Interviewer: The most distinctive residue at this site may be a glycine near the start of the target's first helix, a spot with no side chain to cover the backbone. The target is the HTH HARE-type domain-containing protein from Bacteria. Its sequence, which may be one domain of the whole, is: MNSTPKLTIGKAIDQIIDALSSLDKKEQMTVINTVCSHLEFDKIPARAQPDIMPPAQTTSPASSPDQGSAARARSIDIRSLRETKQPDSARQMACLVAYYLQELAPQEEQKQTITTSDLERYFKQANFKLPTKLEQLLIDSKNAGYFDVVSRGEYKLTRVGYNLVAHSMPKSAKGG
The binder is a 64-residue minibinder, essentially two helices joined by a short turn. Its starting sequence is: NSREIREIERDMESIRKFRALILDYIEEAEDEGEIEMARRFRRQYRSLLRMHYELEDMKERLSQ

Structure prediction before any mutation:
């Protein structure tokens, strides 16, 4: 029985998490950011693209250069995002789907708007209970201030919807 | 091979835990207006997700 090195990606990650556990969040962020800079991870995407389209869009968060994205291997895992953010309603889950597609999805799947088809697809992928009336969910969420209609059937997160996902999920009863 | 599949599943769980931490860091960096730091953490999050799906594909192939 040949022994192979058993330091897997998972074991390395567990060791890193354990090493960070004695530090507070800001120290953890600093350590990881410093290590990534030291190992030049931030420089790896630095392709020389002096004629990059200007990223000064106020409504488009997609600032990545058009690099012919060779990393089209996988969809980003909405299920893991759901487990982390713990939406407690279909409205929160809809906001989570839109946030994911706007900010975290692979370049090929990135979208600035969502439709009922997106909700159906990603609720199922996240194993979240699918409401019977998805269009009504979006209409209600827009009326509550979480989405704007961009065109018929296409909804974009508002600042309120974005902040809900980014800053208020998972729900905290105390805020501190 | 079921032993190898379970090892992959453990790696995927560790990656999931780290993604949860990175998500917290993204939120904190955005709260503090640290745009470049938030962007760096988003890149790391995407790399970890890519890794997750590569492991999932490997698990699928071993299950055949």
């Amino acid at each position: 029985m040949n022994s192979t090195p058993k330091l897997t990606i998972g074991k390395a990650i567990d060791q890193i998490i354990d090493a960070l556990s004695s530090l507070d969040k800001k120290e953890q962020m600093t350590v990881i950011n410093t290590v990534c800079s030291h190992l030049e991870f931030d420089k790896i995407p630095a392709r020389a693209q002096p004629d990059i389209m200007p990223p000064a869009q106020t409504t488009s968060p997609a600032s990545s250069p058009d690099q012919g994205s060779a990393a089209r291997a996988r969809s980003i895992d909405i299920r893991s995002l759901r487990e982390t953010k713990q939406p407690d309603s279909a409205r929160q889950m809809a906001c989570l789907v839109a946030y994911y597609l706007q900010e975290l999805a692979p370049q090929e799947e990135q979208k600035q708007t969502i439709t009922t088809s997106d909700l159906e697809r990603y609720f199922k992928q996240a194993n979240f209970k699918l409401p019977t009336k998805l269009e009504q969910l979006l209409i209600d969420s827009k009326n509550a201030g979480y989405f704007d209609v961009v065109s018929r059937g296409e909804y974009k997160l508002t600042r309120v919807g974005y902040n809900l996902v980014a800053h208020s999920m998972p729900k905290s009863a105390k805020g501190g | 091979n079921s032993r190898e599949i379970r090892e992959i599943e453990r790696d995927m769980e560790s990656i999931r835990k780290f993604r949860a931490l990175i998500l917290d860091y993204i939120e904190e960096a955005e709260d503090e207006g640290e745009i470049e730091m938030a962007r760096r953490f988003r890149r790391q999050y995407r790399s970890l997700l890519r890794m997750h799906y590569e492991l999932e594909d490997m698990k699928e192939r071993l299950s055949q």

Designer: That glycine is the target's Gly10. In the starting model, the binder's Asp11 and Ser14, both on helix 1, hydrogen-bond to its backbone. Nearby, the target offers greasy side chains such as Ile13, Met29 and Ile32, with charged ones around them. Structures and outcomes here are all computed, not measured, so whether any of these designs really binds is unknown.

Interviewer: Start with R16K/L23H, both on the binder's helix 1. Arg16 only grazes the target's Glu83, and Leu23 lightly touches Leu81, Lys85 and Leu104. What's the predicted effect on binding to the target?

Designer: Neutral, so the incumbent stays. The modelled pose shifts: His23 packs against Tyr162 and hydrogen-bonds to Asn163, while Lys16 makes only a slight contact with His167. The two swaps come together, so neither can be judged alone. The new contacts probably just offset what the shift costs.

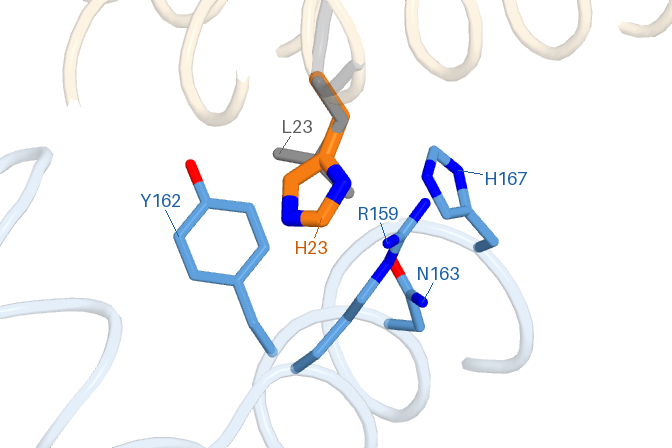
Close-up of L23H, with the old side chain in gray, the new one in orange and the target's Arg159, Tyr162, Asn163 and His167 in blue. Dashes in these pictures mark polar contacts in a single prediction; the text goes by what most predictions agree on, which may be fewer bonds.

Interviewer: Next is D11S/A29M. The binder's Asp11 hydrogen-bonds to the target's Thr8 and to the backbone of Gly10, and Ala29, further along the same helix, just reaches Met29. Will this pair let the binder engage the target more strongly?

Designer: No, less strongly, according to the prediction, and the incumbent stays. The model doesn't settle on a trustworthy placement for this candidate, so its new contacts can't be read. Serine is shorter than aspartate and has no charge, which may weaken the hold on Thr8 and Gly10, but A29M could equally be to blame.

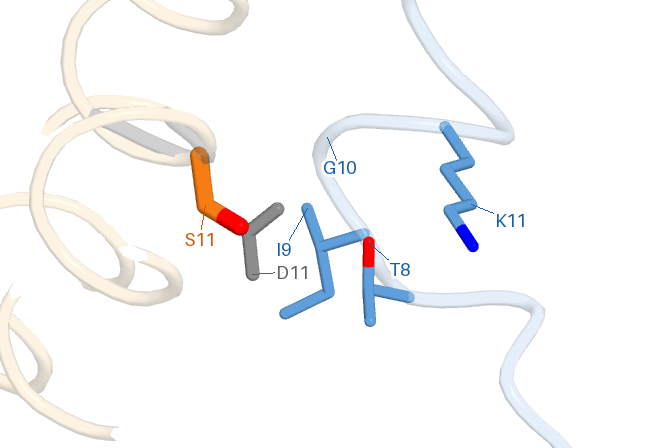
Close-up of D11S, with the target's Thr8, Ile9, Gly10 and Lys11.

Interviewer: Then take position 11 by itself, with D11V. The residue being replaced is the same Asp11, bonded to Thr8 and the Gly10 backbone. Would you keep the D11V variant or drop it?

Designer: Drop it; predicted binding suffers. Again the model gives no placement worth reading contacts from. This time there is only one swap, so the loss belongs to position 11. Valine's side chain can't hydrogen-bond at all, which is the likely reason.

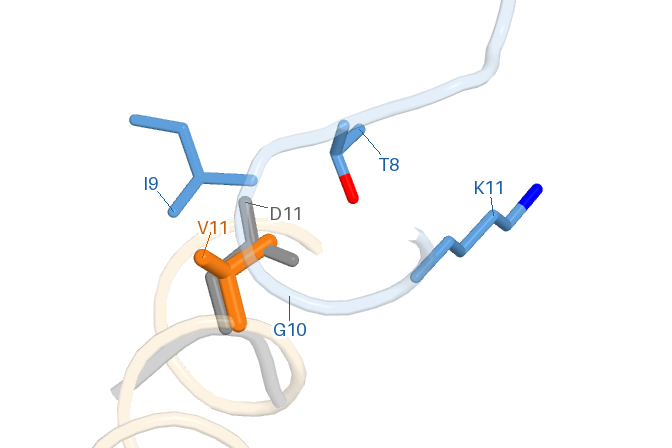
Close-up of D11V, with the target's Thr8, Ile9, Gly10 and Lys11.

Interviewer: Over to helix 2 and R46F. Arg46 hydrogen-bonds to the backbone of the target's Glu103. Does the R46F variant still hold onto the target as well as before?

Designer: Yes, just as well, by the model's estimate, though not better, so the swap isn't carried forward. The pose shifts, and Phe46 only brushes Ile52. The arginine's hydrogen bond seems to be worth little by itself, or the shift makes up for it; the contacts don't say which.

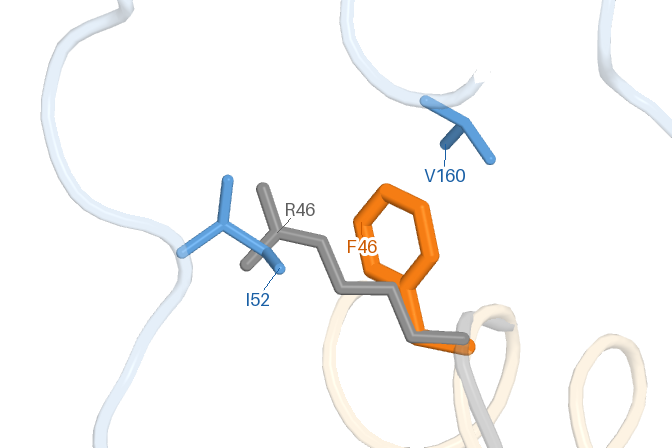
Close-up of R46F, with the target's Ile52 and Val160.

Interviewer: Now E7D/Y53D. Glu7, near the start of helix 1, lightly touches the target's Thr8. Tyr53, on helix 2, packs against Ile76 and hydrogen-bonds to its backbone. What's the expected effect on binding?

Designer: Neutral. The incumbent is unchanged. Neither new aspartate keeps a lasting contact with the target, and the pose moves. Losing the tyrosine's contacts without a predicted penalty suggests that they contribute little in this pose, although the paired swap could be masking something.

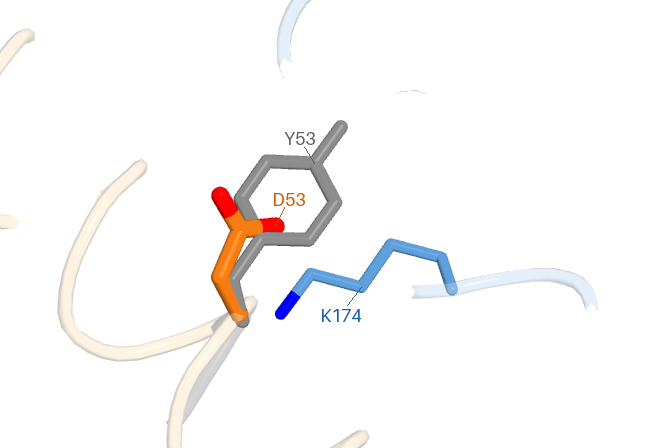
Close-up of Y53D, with the target's Lys174.

Interviewer: Position 53 comes up again in R19M/Y53N. Arg19, on helix 1, barely meets the target's Ser80, and Tyr53 has the same Ile76 contacts as before. Will this candidate engage the target more strongly?

Designer: No, about as strongly, on the model's reckoning, so neither swap is kept. Met19 packs against Val160 in a shifted pose, while Asn53 finds no steady partner. Arg19 has little to lose here, which may be why a neutral side chain is tolerated.

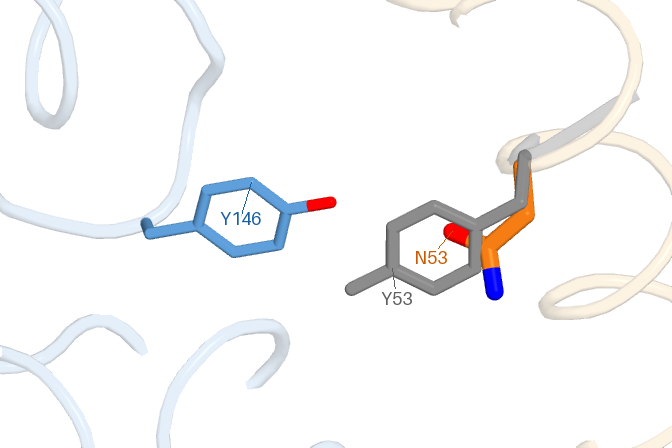
Close-up of Y53N, with the target's Tyr146.

Interviewer: L21Y, then. Leu21 sits on helix 1 and packs against the target's Ile17. Would you keep the L21Y variant or drop it?

Designer: Either way; predicted binding doesn't shift, and the incumbent keeps its leucine. Tyr21 still packs against Ile17, and in the adjusted pose the binder's Glu32 also packs against Lys26. A larger ring making the same contact probably adds little.

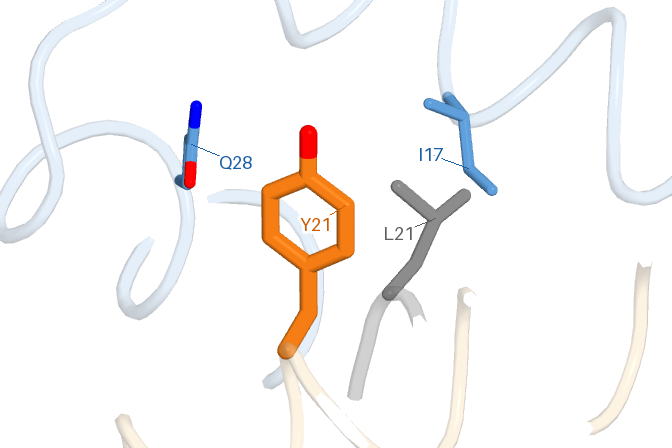
Close-up of L21Y, with the target's Ile17 and Gln28.

Interviewer: What about Y25H/R50G? Tyr25, on helix 1, packs against the target's Lys25, Gln28, Met29 and Ile32, and hydrogen-bonds to Gln28. Arg50, on helix 2, has no steady contact. Does this variant still hold on as well as before?

Designer: No, it's predicted to hold on less well, and the incumbent stays. The placement is too uncertain to read contacts from. Histidine is smaller and more polar than tyrosine, so it probably suits the greasy Met29 and Ile32 less. Still, R50G puts a flexible glycine into a helix, and the two effects can't be separated.

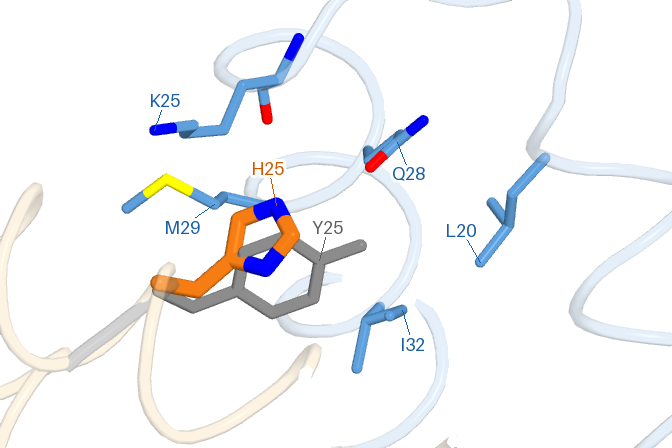
Close-up of Y25H, with the target's Leu20, Lys25, Gln28, Met29 and Ile32.

Interviewer: The same position gets a different residue in I15L/Y25L. Ile15, also on helix 1, packs against the target's Ile9 and Ile13, and Tyr25 has the contacts you've just heard. What's the modelled effect on binding?

Designer: Positive. Both swaps are carried forward, and this becomes the incumbent. Leu25 packs against Gln28, Met29 and Ile32 without the hydrogen bond, and Leu15 keeps Ile13 but loses Ile9. The pose shifts, bringing Phe18 to Ile16, Leu21 to Leu20 and Met37 to Asn33. A purely greasy side chain probably suits Met29 and Ile32, but the credit is shared for now.

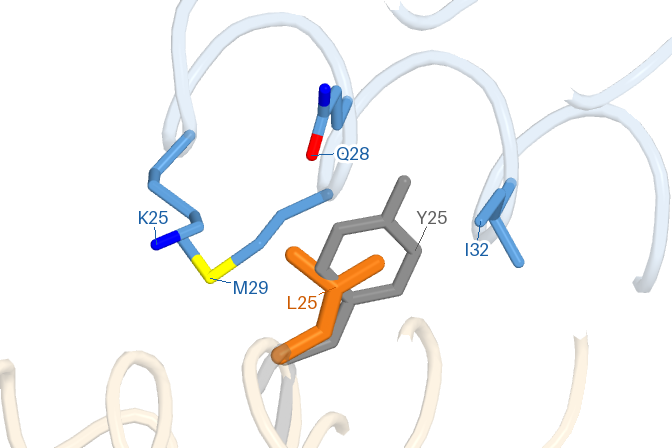
Close-up of Y25L, with the target's Lys25, Gln28, Met29 and Ile32.

Interviewer: On that new incumbent comes E27F. Glu27, two residues further along helix 1, hydrogen-bonds to the target's Tyr99. Will E27F let the binder engage the target more strongly?

Designer: Yes, much more strongly, the model predicts, so Phe27 joins the incumbent. It packs against Leu81, Lys85, Tyr99 and Ala166. The pose also moves, and the binder's Glu30 and Arg42 both hydrogen-bond to Tyr162. The likely reason is that a large aromatic ring buries far more greasy surface here than a charged glutamate can.

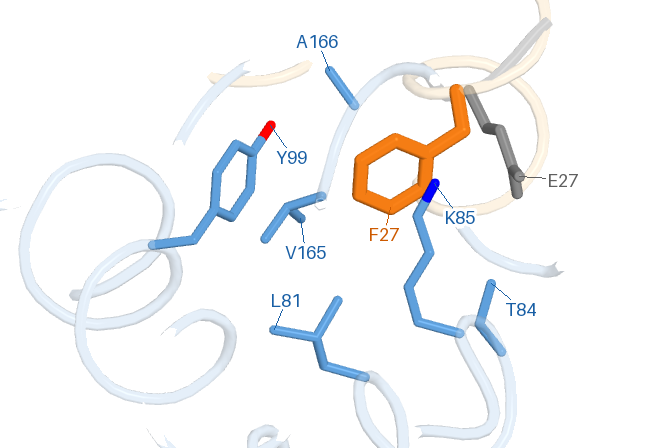
Close-up of E27F, with the target's Leu81, Thr84, Lys85, Tyr99, Val165 and Ala166.

Interviewer: Next, F18V. Phe18, on helix 1, packs against the target's Ile13, Ile16 and Ile17. Would you keep the F18V variant or drop it?

Designer: Keep it; predicted binding improves, and Val18 is carried forward. The contacts don't explain why. Valine touches only Ile13, and the binder's Tyr53 also loses a hydrogen bond to the backbone of Arg74. Perhaps the smaller side chain relieves some crowding, but that's a guess.

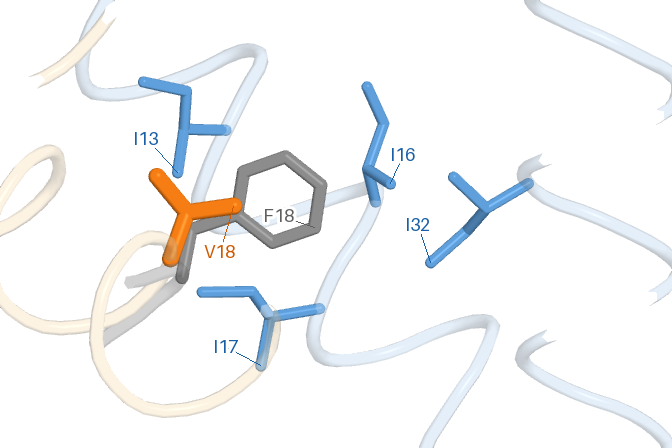
Close-up of F18V, with the target's Ile13, Ile16, Ile17 and Ile32.

Interviewer: Back to the glycine, with S14E. Ser14 hydrogen-bonds to the Gly10 backbone and to the target's Asp14, and packs against Gly10 and Ile13. Does the S14E variant still hold onto the target as well as before?

Designer: No, it holds on less well in the prediction, and the serine stays. Glu14 still packs against Gly10 and Ile13, but both hydrogen bonds are gone and its negative charge sits close to the target's Asp14. Repulsion between like charges is the likely problem.

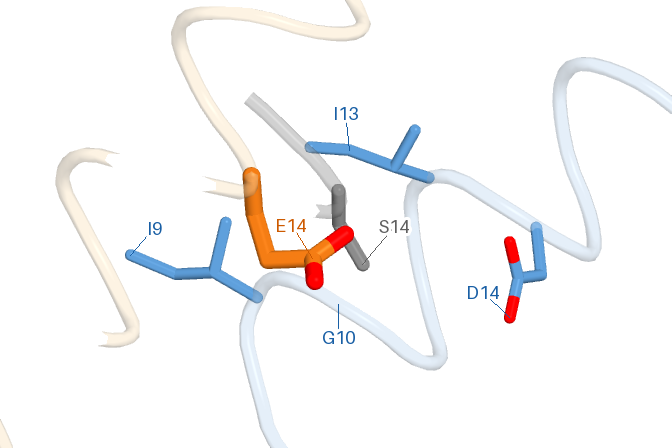
Close-up of S14E, with the target's Ile9, Gly10, Ile13 and Asp14.

Interviewer: On helix 2 there's M51I. Met51 packs against the target's Ile9. What's the predicted effect on binding?

Designer: Negative, and the incumbent keeps its methionine. Ile51 makes no steady contact with the target, probably because its side chain is shorter. Elsewhere, Arg40 loses its hydrogen bond to Ser37 and Glu56 its salt bridge with Arg74, so the damage isn't purely local.

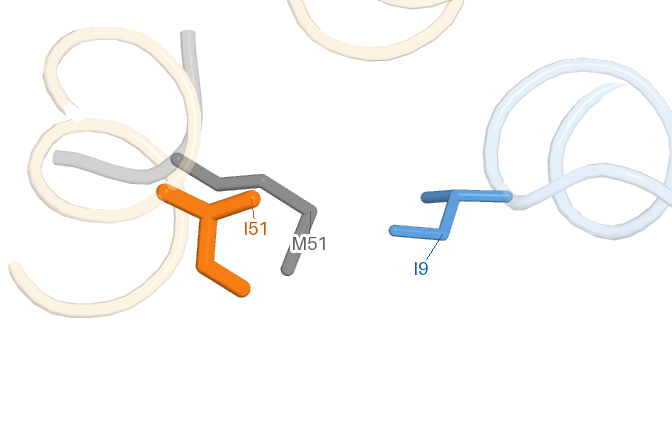
Close-up of M51I, with the target's Ile9.

Interviewer: R43F is also on helix 2. Arg43 forms a salt bridge with the target's Asp42. Will losing that charge let the binder engage more strongly?

Designer: No, about as strongly, as far as the model can tell, so the swap isn't adopted. Phe43 merely grazes Phe41, and Arg40 loses contacts with Asn33 and Ser37. On contacts alone I'd expect a penalty, and nothing in them explains why there isn't one.

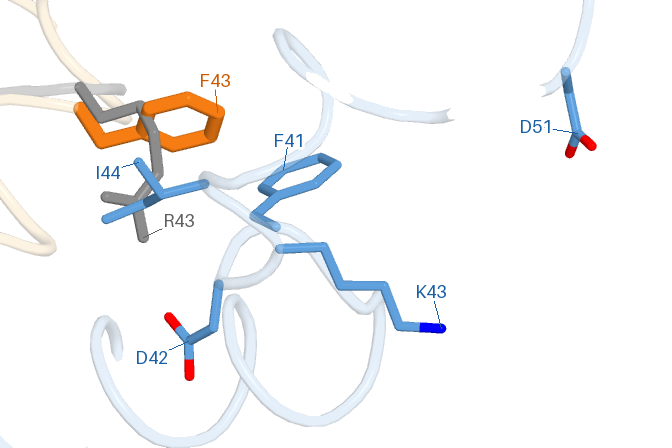
Close-up of R43F, with the target's Phe41, Asp42, Lys43, Ile44 and Asp51.

Interviewer: L25Y puts the original tyrosine back. In the incumbent, Leu25 packs against the target's Lys25, Gln28 and Met29. Would you keep the L25Y variant or drop it?

Designer: Drop it; binding is predicted to suffer. Tyr25 regains Ile32 and the hydrogen bond to Gln28, yet Met37 and Arg40 lose contacts with Asn33, and Arg40 its hydrogen bond to Ser37. The extra polar group apparently doesn't repay its cost. This swap comes alone, so it supports leucine at 25 in the present design.

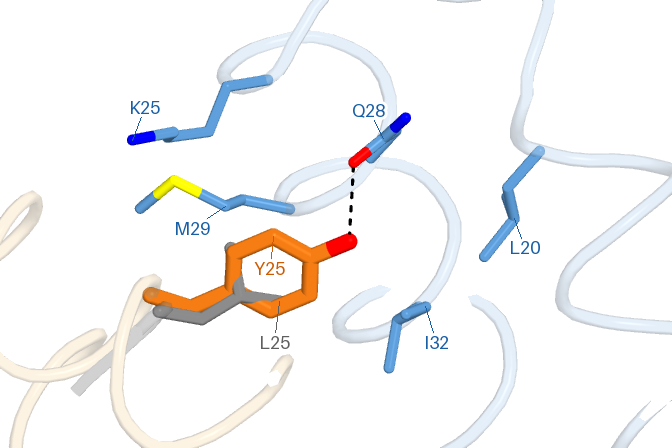
Close-up of L25Y, with the target's Leu20, Lys25, Gln28, Met29 and Ile32.

Interviewer: And R19H? In the incumbent's pose, Arg19 forms a salt bridge with the target's Asp77. Does the R19H variant still hold on as well as before?

Designer: No, it holds on much less well, by prediction, and Arg19 stays. His19 only skims Ser80. Histidine is shorter and usually carries little positive charge, so losing the salt bridge is the likely reason. The binder's Tyr53 also loses its packing against Glu109.

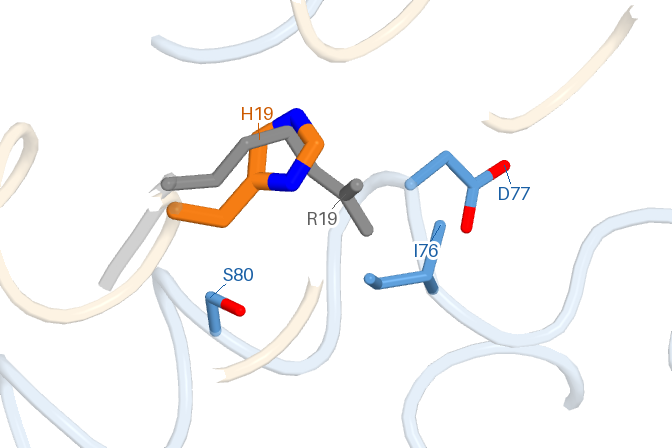
Close-up of R19H, with the target's Ile76, Asp77 and Ser80.

Interviewer: So which design stands as the overall best?

Designer: The one carrying I15L, Y25L, E27F and F18V, which is predicted to bind far better than the start. Its sequence is: NSREIREIERDMESLRKVRALILDLIFEAEDEGEIEMARRFRRQYRSLLRMHYELEDMKERLSQ

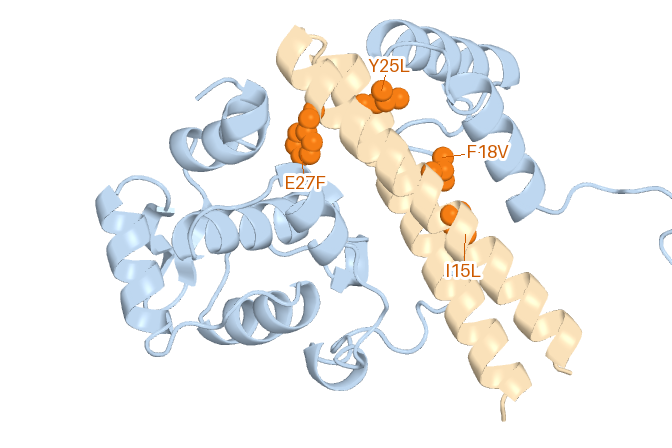
The whole complex, target in pale blue and binder in pale orange, with the side chains that differ from the start shown as orange spheres.

Interviewer: What does this target want from a binder, then?

Designer: The predictions favor a greasy face on helix 1 with polar anchors beside it. Position 27 wants a large aromatic, set among Leu81, Tyr99 and Ala166. Position 25 wants leucine against Met29; tyrosine does worse there, and histidine did too, though only alongside R50G. Position 18 favors valine over phenylalanine, for reasons that remain unclear. Leucine at 15 was never tested apart from Y25L, so its share is unknown.

Interviewer: And the polar positions?

Designer: Keep aspartate at 11 and a small hydrogen-bonding serine at 14, both reaching the Gly10 backbone. Keep arginine at 19 now that it pairs with Asp77; methionine passed there only in an earlier pose, and together with Y53N. On helix 2, keep methionine at 51 to reach Ile9. Positions 21, 43 and 46 each tolerated the one swap tried, so they look like places to explore.

Interviewer: What should a designer avoid?

Designer: A greasy residue at 11, an added negative charge near the target's Asp14, and the loss of the positive charge facing Asp77. Counting contacts can also mislead: F18V loses some and is still predicted to improve, while L25Y gains a hydrogen bond and is predicted to get worse.